A binder to the LPS-assembly lipoprotein of Haematobacter faced a chemically mixed site: a β-sheet whose exposed aromatic rings and small side chains lay among long charged ones. The problem was to cover its nonpolar surface without stripping water from charges that had no other partner. All structures and outcomes described here were computational predictions, and none was tested experimentally.

Target sequence: MWSPDRRSFLLAALVPLAGCGFAPAYGTNGRANALRGAVRVDDPTDPETYAFLARVEEVLGSPEAPRYALSYRIRTKEWGVSISRDDLTSRYQLFGEVAYSVKDLSTGKQVHSGTGSNFVGYSGLGSAVSSRAAKVDGEKRLMRQLADQVTEQLIATYGSWKA

Starting design, a two-helix minibinder of 79 residues: DDDDDADKIFEKFDKLFDDFFNEFIKEMKELMKKYKDDDDDDDGDDVEEYFEEFQKKFMKAFDKAFKEYEKDVDKADKQ

A model of the two together, with the target as the first chain:
């Protein structure tokens, strides 16, 4: 019996090479390697932006001699939801957006911009203290998701804005 | 430093975010209502697909608004 991953491997394998007679000059791993250590993220101002920065540096590495500066603005909003066929669950959703721009430090010019968005849920049940802790955890998870979207976009688009 | 350009972009982002958040929350509430009424299906895939479409719409709207802002700034500087 073949593994469940065999179907996914066949479907995902080499889709960008469907075109006859060409291969990407940079694959996803090559662009990720080219960006490793090359991006300086603007200093954080609060726990949320610190979590965002920390995740970007987990993915792209800490810059030693950066080529690019990443500036960003993050907005979040929450809303209460009542979700359950049981009518016993109270939940909150936390929605977040990030806008970012990339500056080439050698020229001082903006070379790329974009956005990312996501949401996470957290429980509204319990005391005010436990609800605040759940929100803080949700905010950290959301920041990591936004950072993943930004780094994925940087890797996917780097060929169009690399120097 | 060129932080002024980034600040202008982010001010536009803030305004766009406020406009789009109310629409986003309305659509998410309708989706959750739909899936509460439908007992058979896992609602995760449909919510994810809607969110991907929303992300595309927001990105397109932000890019358009940003390009218009850049055009308006160029006009003001030249005039």
């Amino acid at each position: 019996m073949w593994s469940p991953d065999r179907r996914s491997f066949l479907l995902a394998a080499l889709v960008p090479l469907a075109g006859c007679g060409f291969a990407p000059a940079y694959g996803t791993n090559g662009r990720a390697n080219a960006l490793r250590g090359a991006v300086r993220v603007d200093d954080p101002t609060d726990p949320e932006t610190y979590a965002f920065l920390a995740r970007v540096e987990e993915v792209l590495g800490s810059p030693e001699a950066p080529r690019y500066a990443l500036s960003y603005r993050i907005r979040t909003k929450e809303w209460g939801v009542s979700i359950s066929r049981d009518d016993l669950t109270s939940r909150y959703q936390l929605f977040g957006e990030v806008a970012y721009s990339v500056k080439d430090l050698s020229t001082g010019k903006q070379v790329h911009s974009g956005t990312g968005s996501n949401f996470v849920g957290y429980s509204g049940l319990g005391s005010a203290v436990s609800s605040r802790a759940a929100k803080v955890d949700g905010e950290k998870r959301l920041m990591r998701q936004l950072a993943d979207q930004v780094t994925e976009q940087l890797i996917a688009t780097y060929g169009s804005w690399k120097a | 430093d060129d932080d002024d350009d980034a600040d202008k972009i982010f001010e536009k982002f803030d305004k766009l975010f406020d406009d789009f958040f109310n629409e986003f929350i309305k659509e998410m509430k309708e989706l959750m209502k739909k899936y509460k009424d439908d007992d058979d299906d896992d609602d995760g895939d449909d919510v994810e697909e809607y969110f991907e479409e929303f992300q595309k719409k927001f990105m397109k709207a932000f890019d358009k608004a940003f390009k218009e802002y850049e055009k308006d700034v160029d006009k003001a500087d030249k005039q």

## Variant 1: F10I+F17Q+Q55T

In binder helix 1, Phe10 lay against target Ser71, Tyr72, Arg73, Ala99 and Tyr100, and Phe17 against target Arg75, Thr76, Lys77, Phe95 and Glu97. In helix 2, Gln55 hydrogen-bonded to target Ser117. The F10I+F17Q+Q55T variant, set against the starting design, was predicted to be a far weaker binder. No reliable pose emerged. Losing two aromatic rings was a plausible cause, although the three edits could not be separated.

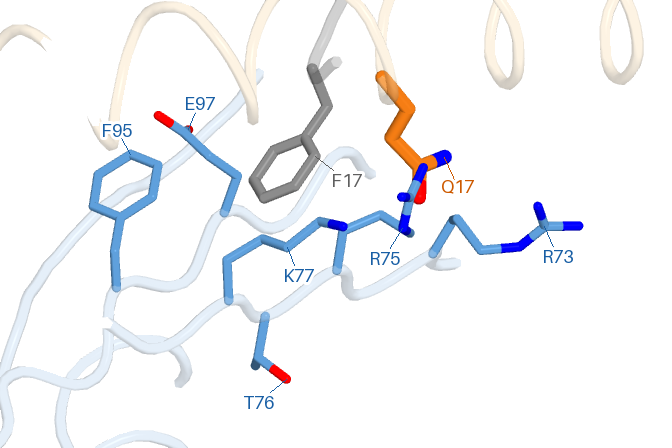
F17Q overlaid on the earlier pose, with the old side chain gray, the new one orange and target residues, including Arg75, Lys77 and Phe95, blue. Only one of the repeated predictions is pictured each time, with dashes for its possible hydrogen bonds; a bond that most other predictions lack is treated as absent in the text.

## Variant 2: A6V+F10L

This pair enlarged binder Ala6, which grazed target Ser101, and replaced the ring lying over target Tyr72 and Ala99. Predicted binding after A6V+F10L was much weaker, and the binder could not be placed with confidence. Leucine is hydrophobic but not flat, so shape may have mattered at position 10; crowding by Val6 was also possible.

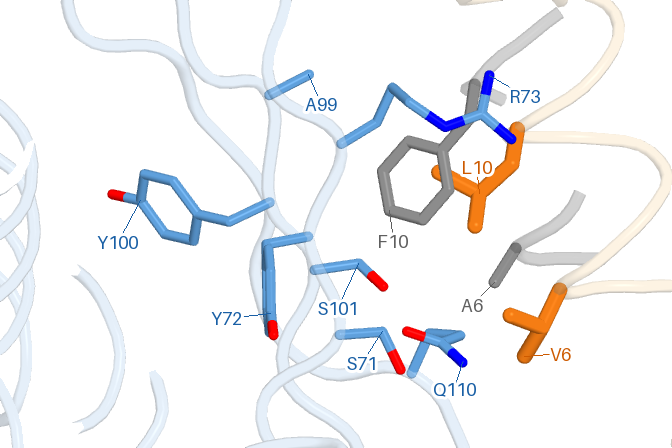
A6V+F10L overlaid on the earlier pose, near target Tyr72, Ala99 and Ser101.

## Variant 3: M28L+M32Q+F58M

Binder Met28 rested on target Trp79, Met32 had no lasting partner, and Phe58 lay against target Glu97 and Thr115. The prediction for M28L+M32Q+F58M was that binding improved, making this the best design so far. Leu28 kept the Trp79 contact, Gln32 brushed target Ser82 and Met58 made no stable contact. The pose shifted, and binder Glu70 gained hydrogen bonds to target Thr115. That repositioning may have supplied the gain, which could not be assigned to one edit.

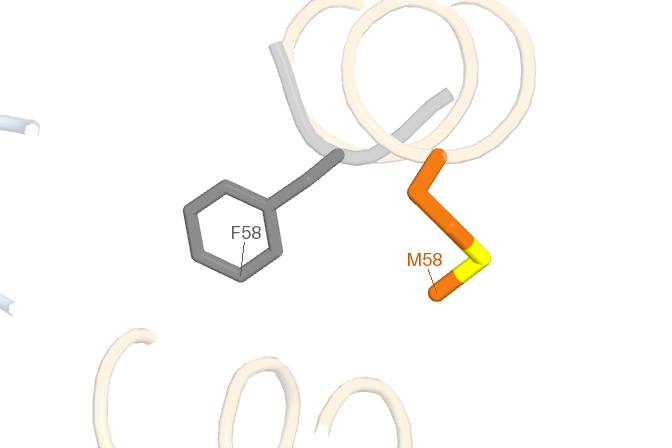
F58M, with the old binder overlaid on the new pose and no target residue near enough to draw.

## Variant 4: D5F+E70Q

Binder Asp5 had no regular target contact, whereas Glu70 held the new bonds to target Thr115. The computed affinity of D5F+E70Q came out ahead of variant 3, and both edits were carried forward. Phe5 settled against target Gln110, Gln70 hydrogen-bonded to target Ser113, and binder Asp2 gained bonds to the backbone of target Lys109 and Gln110. Better anchoring of the start of helix 1 was a likely contributor, though Gln70 may also have helped.

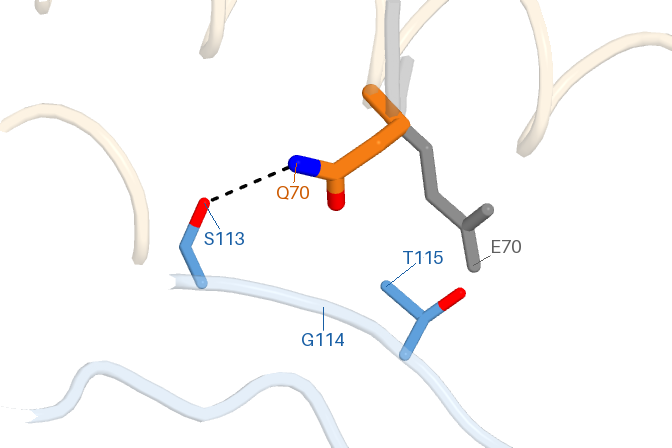
E70Q beside target Ser113, Gly114 and Thr115.

## Variant 5: D40E+Q55S

Binder Asp40 made no persistent contact, while Gln55 now leaned on target Trp79 and hydrogen-bonded to it. Set against variant 4, the best design so far, D40E+Q55S was modelled as a weaker binder. Glu40 remained unengaged, Ser55 only grazed target Phe119, and contacts rearranged along helix 2. Serine was probably too short to replace the glutamine's interactions.

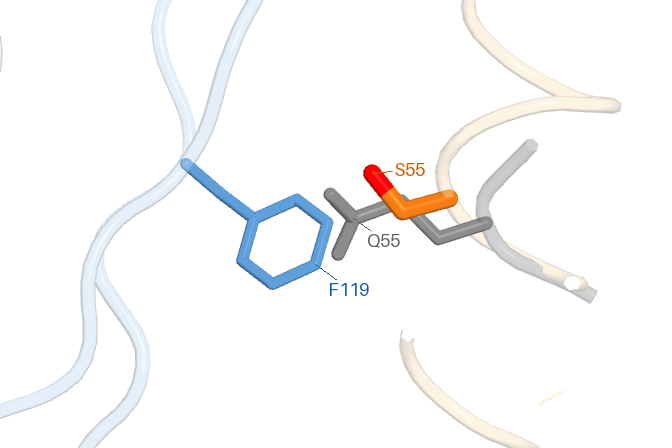
Q55S near target Phe119, with the old binder overlaid on the new pose.

## Variant 6: F17M+F21L

Binder Phe17 and Phe21 shared target Lys77 and Phe95, with Phe21 also reaching target Trp79. Binding after F17M+F21L was predicted to be far weaker than for variant 4. Met17 lost target Thr76 and Lys77, and Leu21 lost Phe95. In the shifted pose, binder Phe20 moved onto Trp79 and Phe95 while binder Leu28 left Trp79. The two aliphatic side chains apparently covered this patch less well than the rings had.

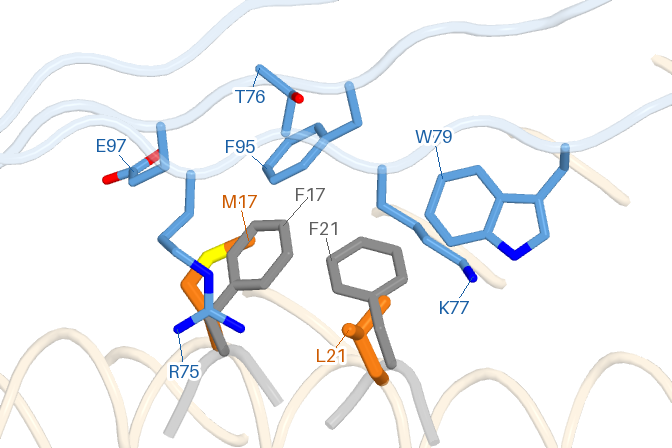
F17M+F21L among target Arg75, Lys77, Trp79 and Phe95.

## Variant 7: F10Y+F24L

These edits added a hydroxyl to binder Phe10, beside target Ser71 and Tyr72, and shrank binder Phe24, which touched target Trp79. For F10Y+F24L, predicted binding deteriorated relative to variant 4. Tyr10 retained the ring's contacts and added hydrogen bonds to target Ser71, Tyr72 and Ser101, but Leu24 lost contact and binder Asp2 released target Gln110. The new bonds may not have repaid those losses or the cost of dehydrating a hydroxyl.

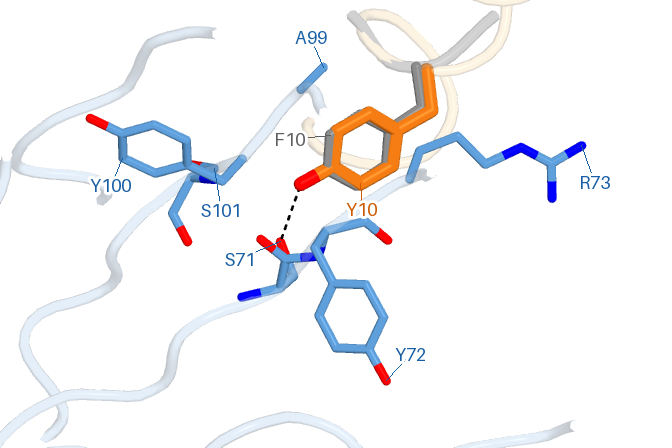
F10Y with target Ser71, Tyr72, Ala99 and Ser101.

## Variant 8: F10M+F51Y

Binder Phe10 spanned the target strands bearing Tyr72 and Ala99, whereas Phe51 only skimmed target Ser82. The modelled affinity of F10M+F51Y came out far behind variant 4. Met10 retained only target Arg73 and Ala99, and Tyr51 met target Arg91. The pose shifted, and binder Phe21 and Phe62 both left target Phe95. A flexible methionine probably seated helix 1 less firmly than a ring, although Tyr51 could also have moved the binder.

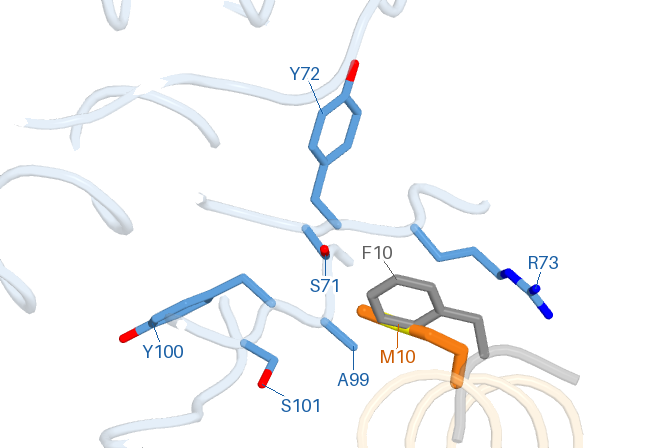
F10M with target Ser71, Tyr72, Arg73 and Ala99.

## Variant 9: F10G+D18T

Here binder Phe10 lost the whole side chain that spanned those strands, and Asp18, salt-bridged to target Arg75, lost its charge. Computed binding after F10G+D18T was much weaker than for variant 4, with no dependable pose. Glycine offers little packing surface and tends to destabilize helices, which may have compounded the missing salt bridge.

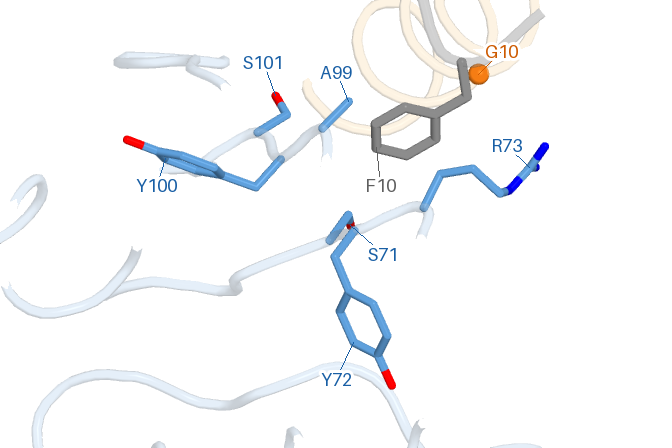
F10G overlaid on the earlier pose, near target Tyr72, Arg73 and Ala99.

## Variant 10: D2S+D43Y+G44D

Binder Asp2 bonded to the backbone of target Lys109 and Gln110; Asp43 and Gly44, in helix 2, had no consistent partners. Compared with variant 4, D2S+D43Y+G44D was expected to be a weaker binder. It adopted a different pose, in which Ser2 brushed target Ser71 and Ser101. Tyr43 bonded to the backbone of target Ser82 and rested on target Ile83, which Asp44 grazed. These contacts seemingly did not compensate for leaving the earlier arrangement.

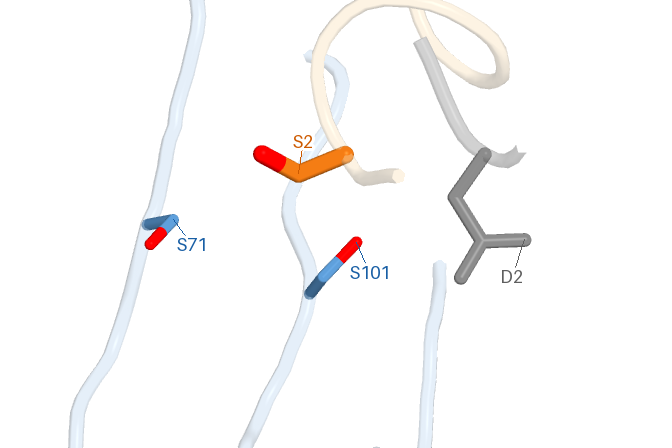
D2S near target Ser71 and Ser101, with the old binder overlaid on the new pose.

## Variant 11: F10L+F17Y

This variant altered binder Phe10, over target Tyr72 and Ala99, and Phe17, between target Arg75 and Phe95. For F10L+F17Y, predicted binding deteriorated sharply from variant 4, and placement was uncertain. The resemblance to variant 2 pointed toward the shared Leu10, without showing whether Tyr17 was tolerated.

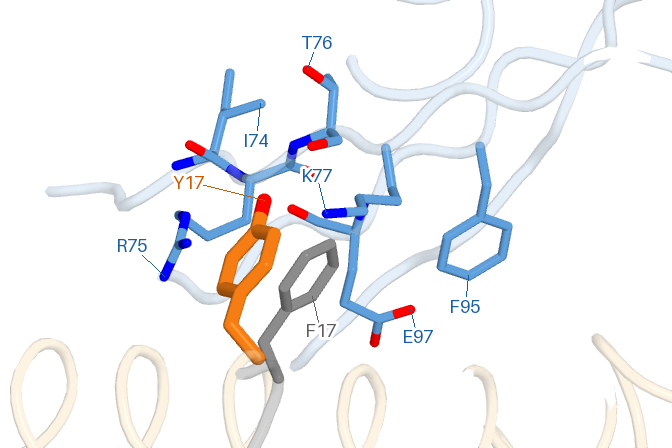
F17Y overlaid on the earlier pose, near target Arg75, Lys77, Phe95 and Glu97.

## Variant 12: F17A+Q70E

Binder Phe17 was trimmed from its patch around target Phe95, and Gln70, bonded to target Ser113, reverted to glutamate. The predicted affinity of F17A+Q70E came out behind variant 4. Ala17 touched only target Arg75, and Glu70 had no stable partner. Binder Phe20 moved onto Phe95, perhaps cushioning the lost packing. The milder decline suggested that removal of the Phe17 ring alone did not explain variants 1 and 6.

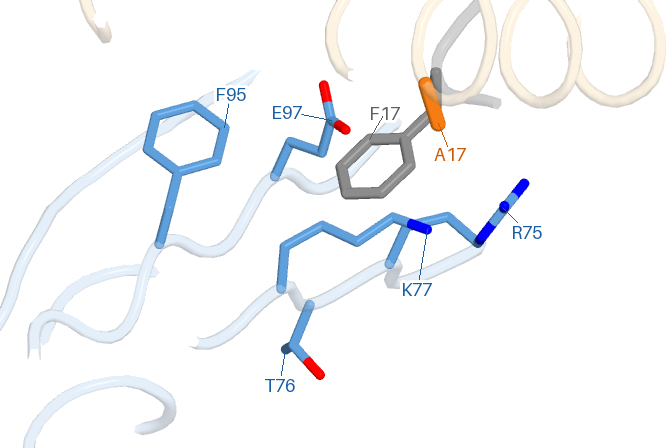
F17A with target Arg75, Lys77, Phe95 and Glu97.

## Variant 13: D2S+A6L+F13Q

Binder Asp2 held target Lys109 and Gln110, Ala6 was by now unengaged, and Phe13 lay among target Arg73, Arg75, Glu97, Val98 and Ala99. Set against variant 4, D2S+A6L+F13Q was predicted to be a far weaker binder. No trustworthy pose was obtained. Glutamine may have been a poor substitute for a ring, which can pack against arginines, but the other edits clouded that inference.

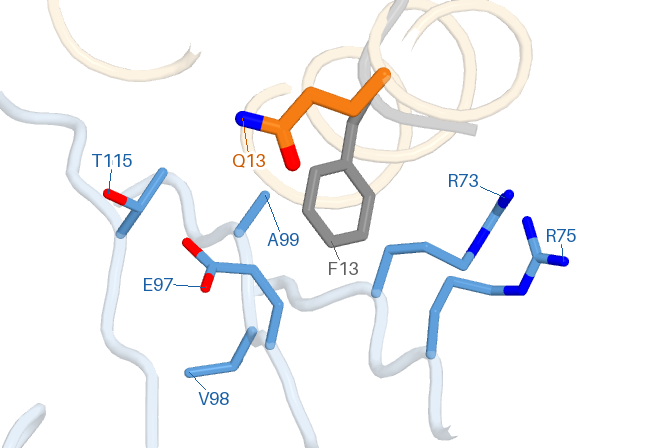
F13Q overlaid on the earlier pose, near target Arg73, Arg75, Glu97 and Ala99.

## Variant 14: F5H+D74Q

Binder Phe5 rested on target Gln110, and Asp74 lightly touched target Ser113. Modelled binding after F5H+D74Q was weaker than for variant 4. His5 still met Gln110, while Gln74 made no lasting contact. These small contact changes did not clearly explain the decline; the more polar histidine may have gained less from burial.

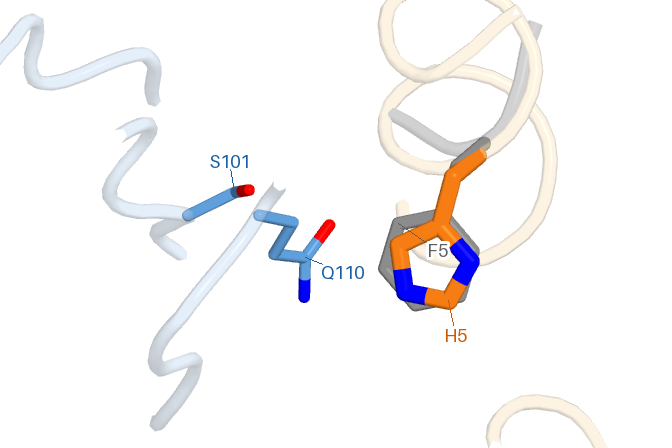
F5H beside target Ser101 and Gln110.

## Variant 15: F13Q+Q32S

Binder Phe13 sat against target Arg73 and Arg75, and Gln32 now hydrogen-bonded to the backbone of target Gly80. The prediction for F13Q+Q32S was that binding deteriorated greatly from variant 4. The complex could not be modelled confidently. A second large loss with F13Q, among different companion edits, strengthened the case for the Phe13 ring.

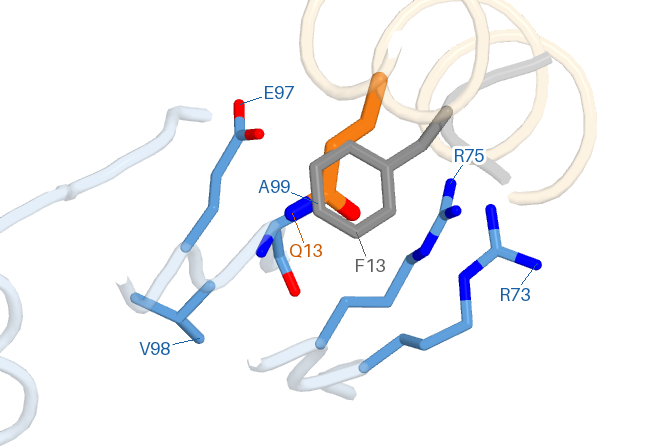
F13Q with target Arg73, Arg75, Glu97, Val98 and Ala99.

## Variant 16: D43Y+V47M

Neither Asp43 nor Val47, both in binder helix 2, consistently touched the target. The computed affinity of D43Y+V47M came out ahead of variant 4, and both edits were kept. Tyr43 remained unengaged and Met47 only brushed target Gln93. The pose shifted, however, bringing binder Phe24, Ile25 and Phe51 onto target Phe119, Trp79 and Phe95, respectively, while binder Asp2 lost its bonds to the target backbone. The benefit was probably indirect, since the edited residues' own contacts did not explain it.

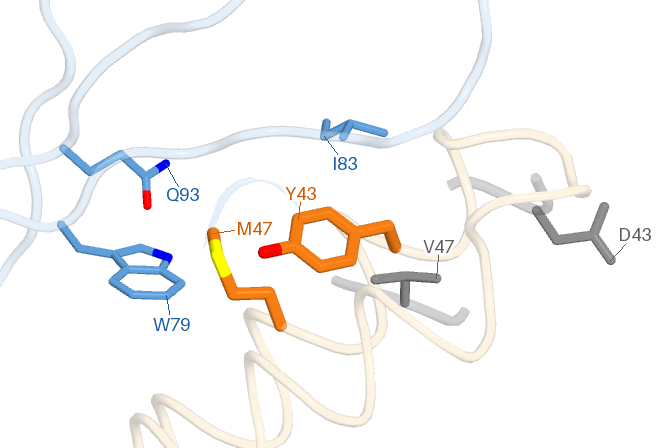
D43Y+V47M near target Trp79, Ile83 and Gln93, with the old binder overlaid on the new pose.

## Final design

Variant 16 was the best overall, carrying D5F+M28L+M32Q+D43Y+V47M+F58M+E70Q. It was predicted to bind far better than the starting design, through a confidently modelled interface.

Final sequence: DDDDFADKIFEKFDKLFDDFFNEFIKELKELQKKYKDDDDDDYGDDMEEYFEEFQKKMMKAFDKAFKEYQKDVDKADKQ

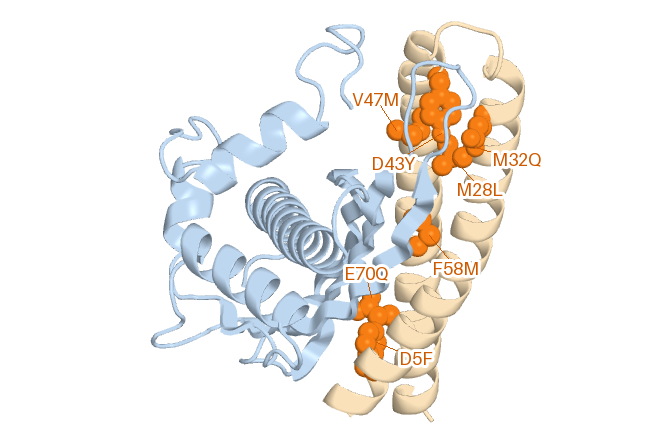
The final complex, with the target pale blue, the binder pale orange and side chains that differ from the start as orange spheres.

The predictions favored a row of phenylalanines on binder helix 1: Phe10 over target Tyr72 and Ala99, Phe13 against target Arg73 and Arg75, and Phe17 and Phe21 over target Lys77 and Phe95. Acidic binder residues complemented the nearby charges, with Asp14 and Asp18 pairing with those arginines and Asp2 with target Lys103. Nonpolar side chains extended the row, Phe5 to target Gln110, Phe24 to target Phe119, and Ile25 and Leu28 to target Trp79. On helix 2, Phe51, Phe54, Met58, Phe62 and Phe66 covered more of the sheet, while the long polar Gln55 reached target Ser117.

Because edits always came in groups, preferences at single positions remained inferences. The predictions most strongly disfavored nonaromatic residues at binder positions 10 and 13, and replacement of Phe17 and Phe21 together. They also argued against shortening Gln55 or making position 5 more polar. They favored keeping the aromatic row and its acidic neighbors intact while varying the positions around them.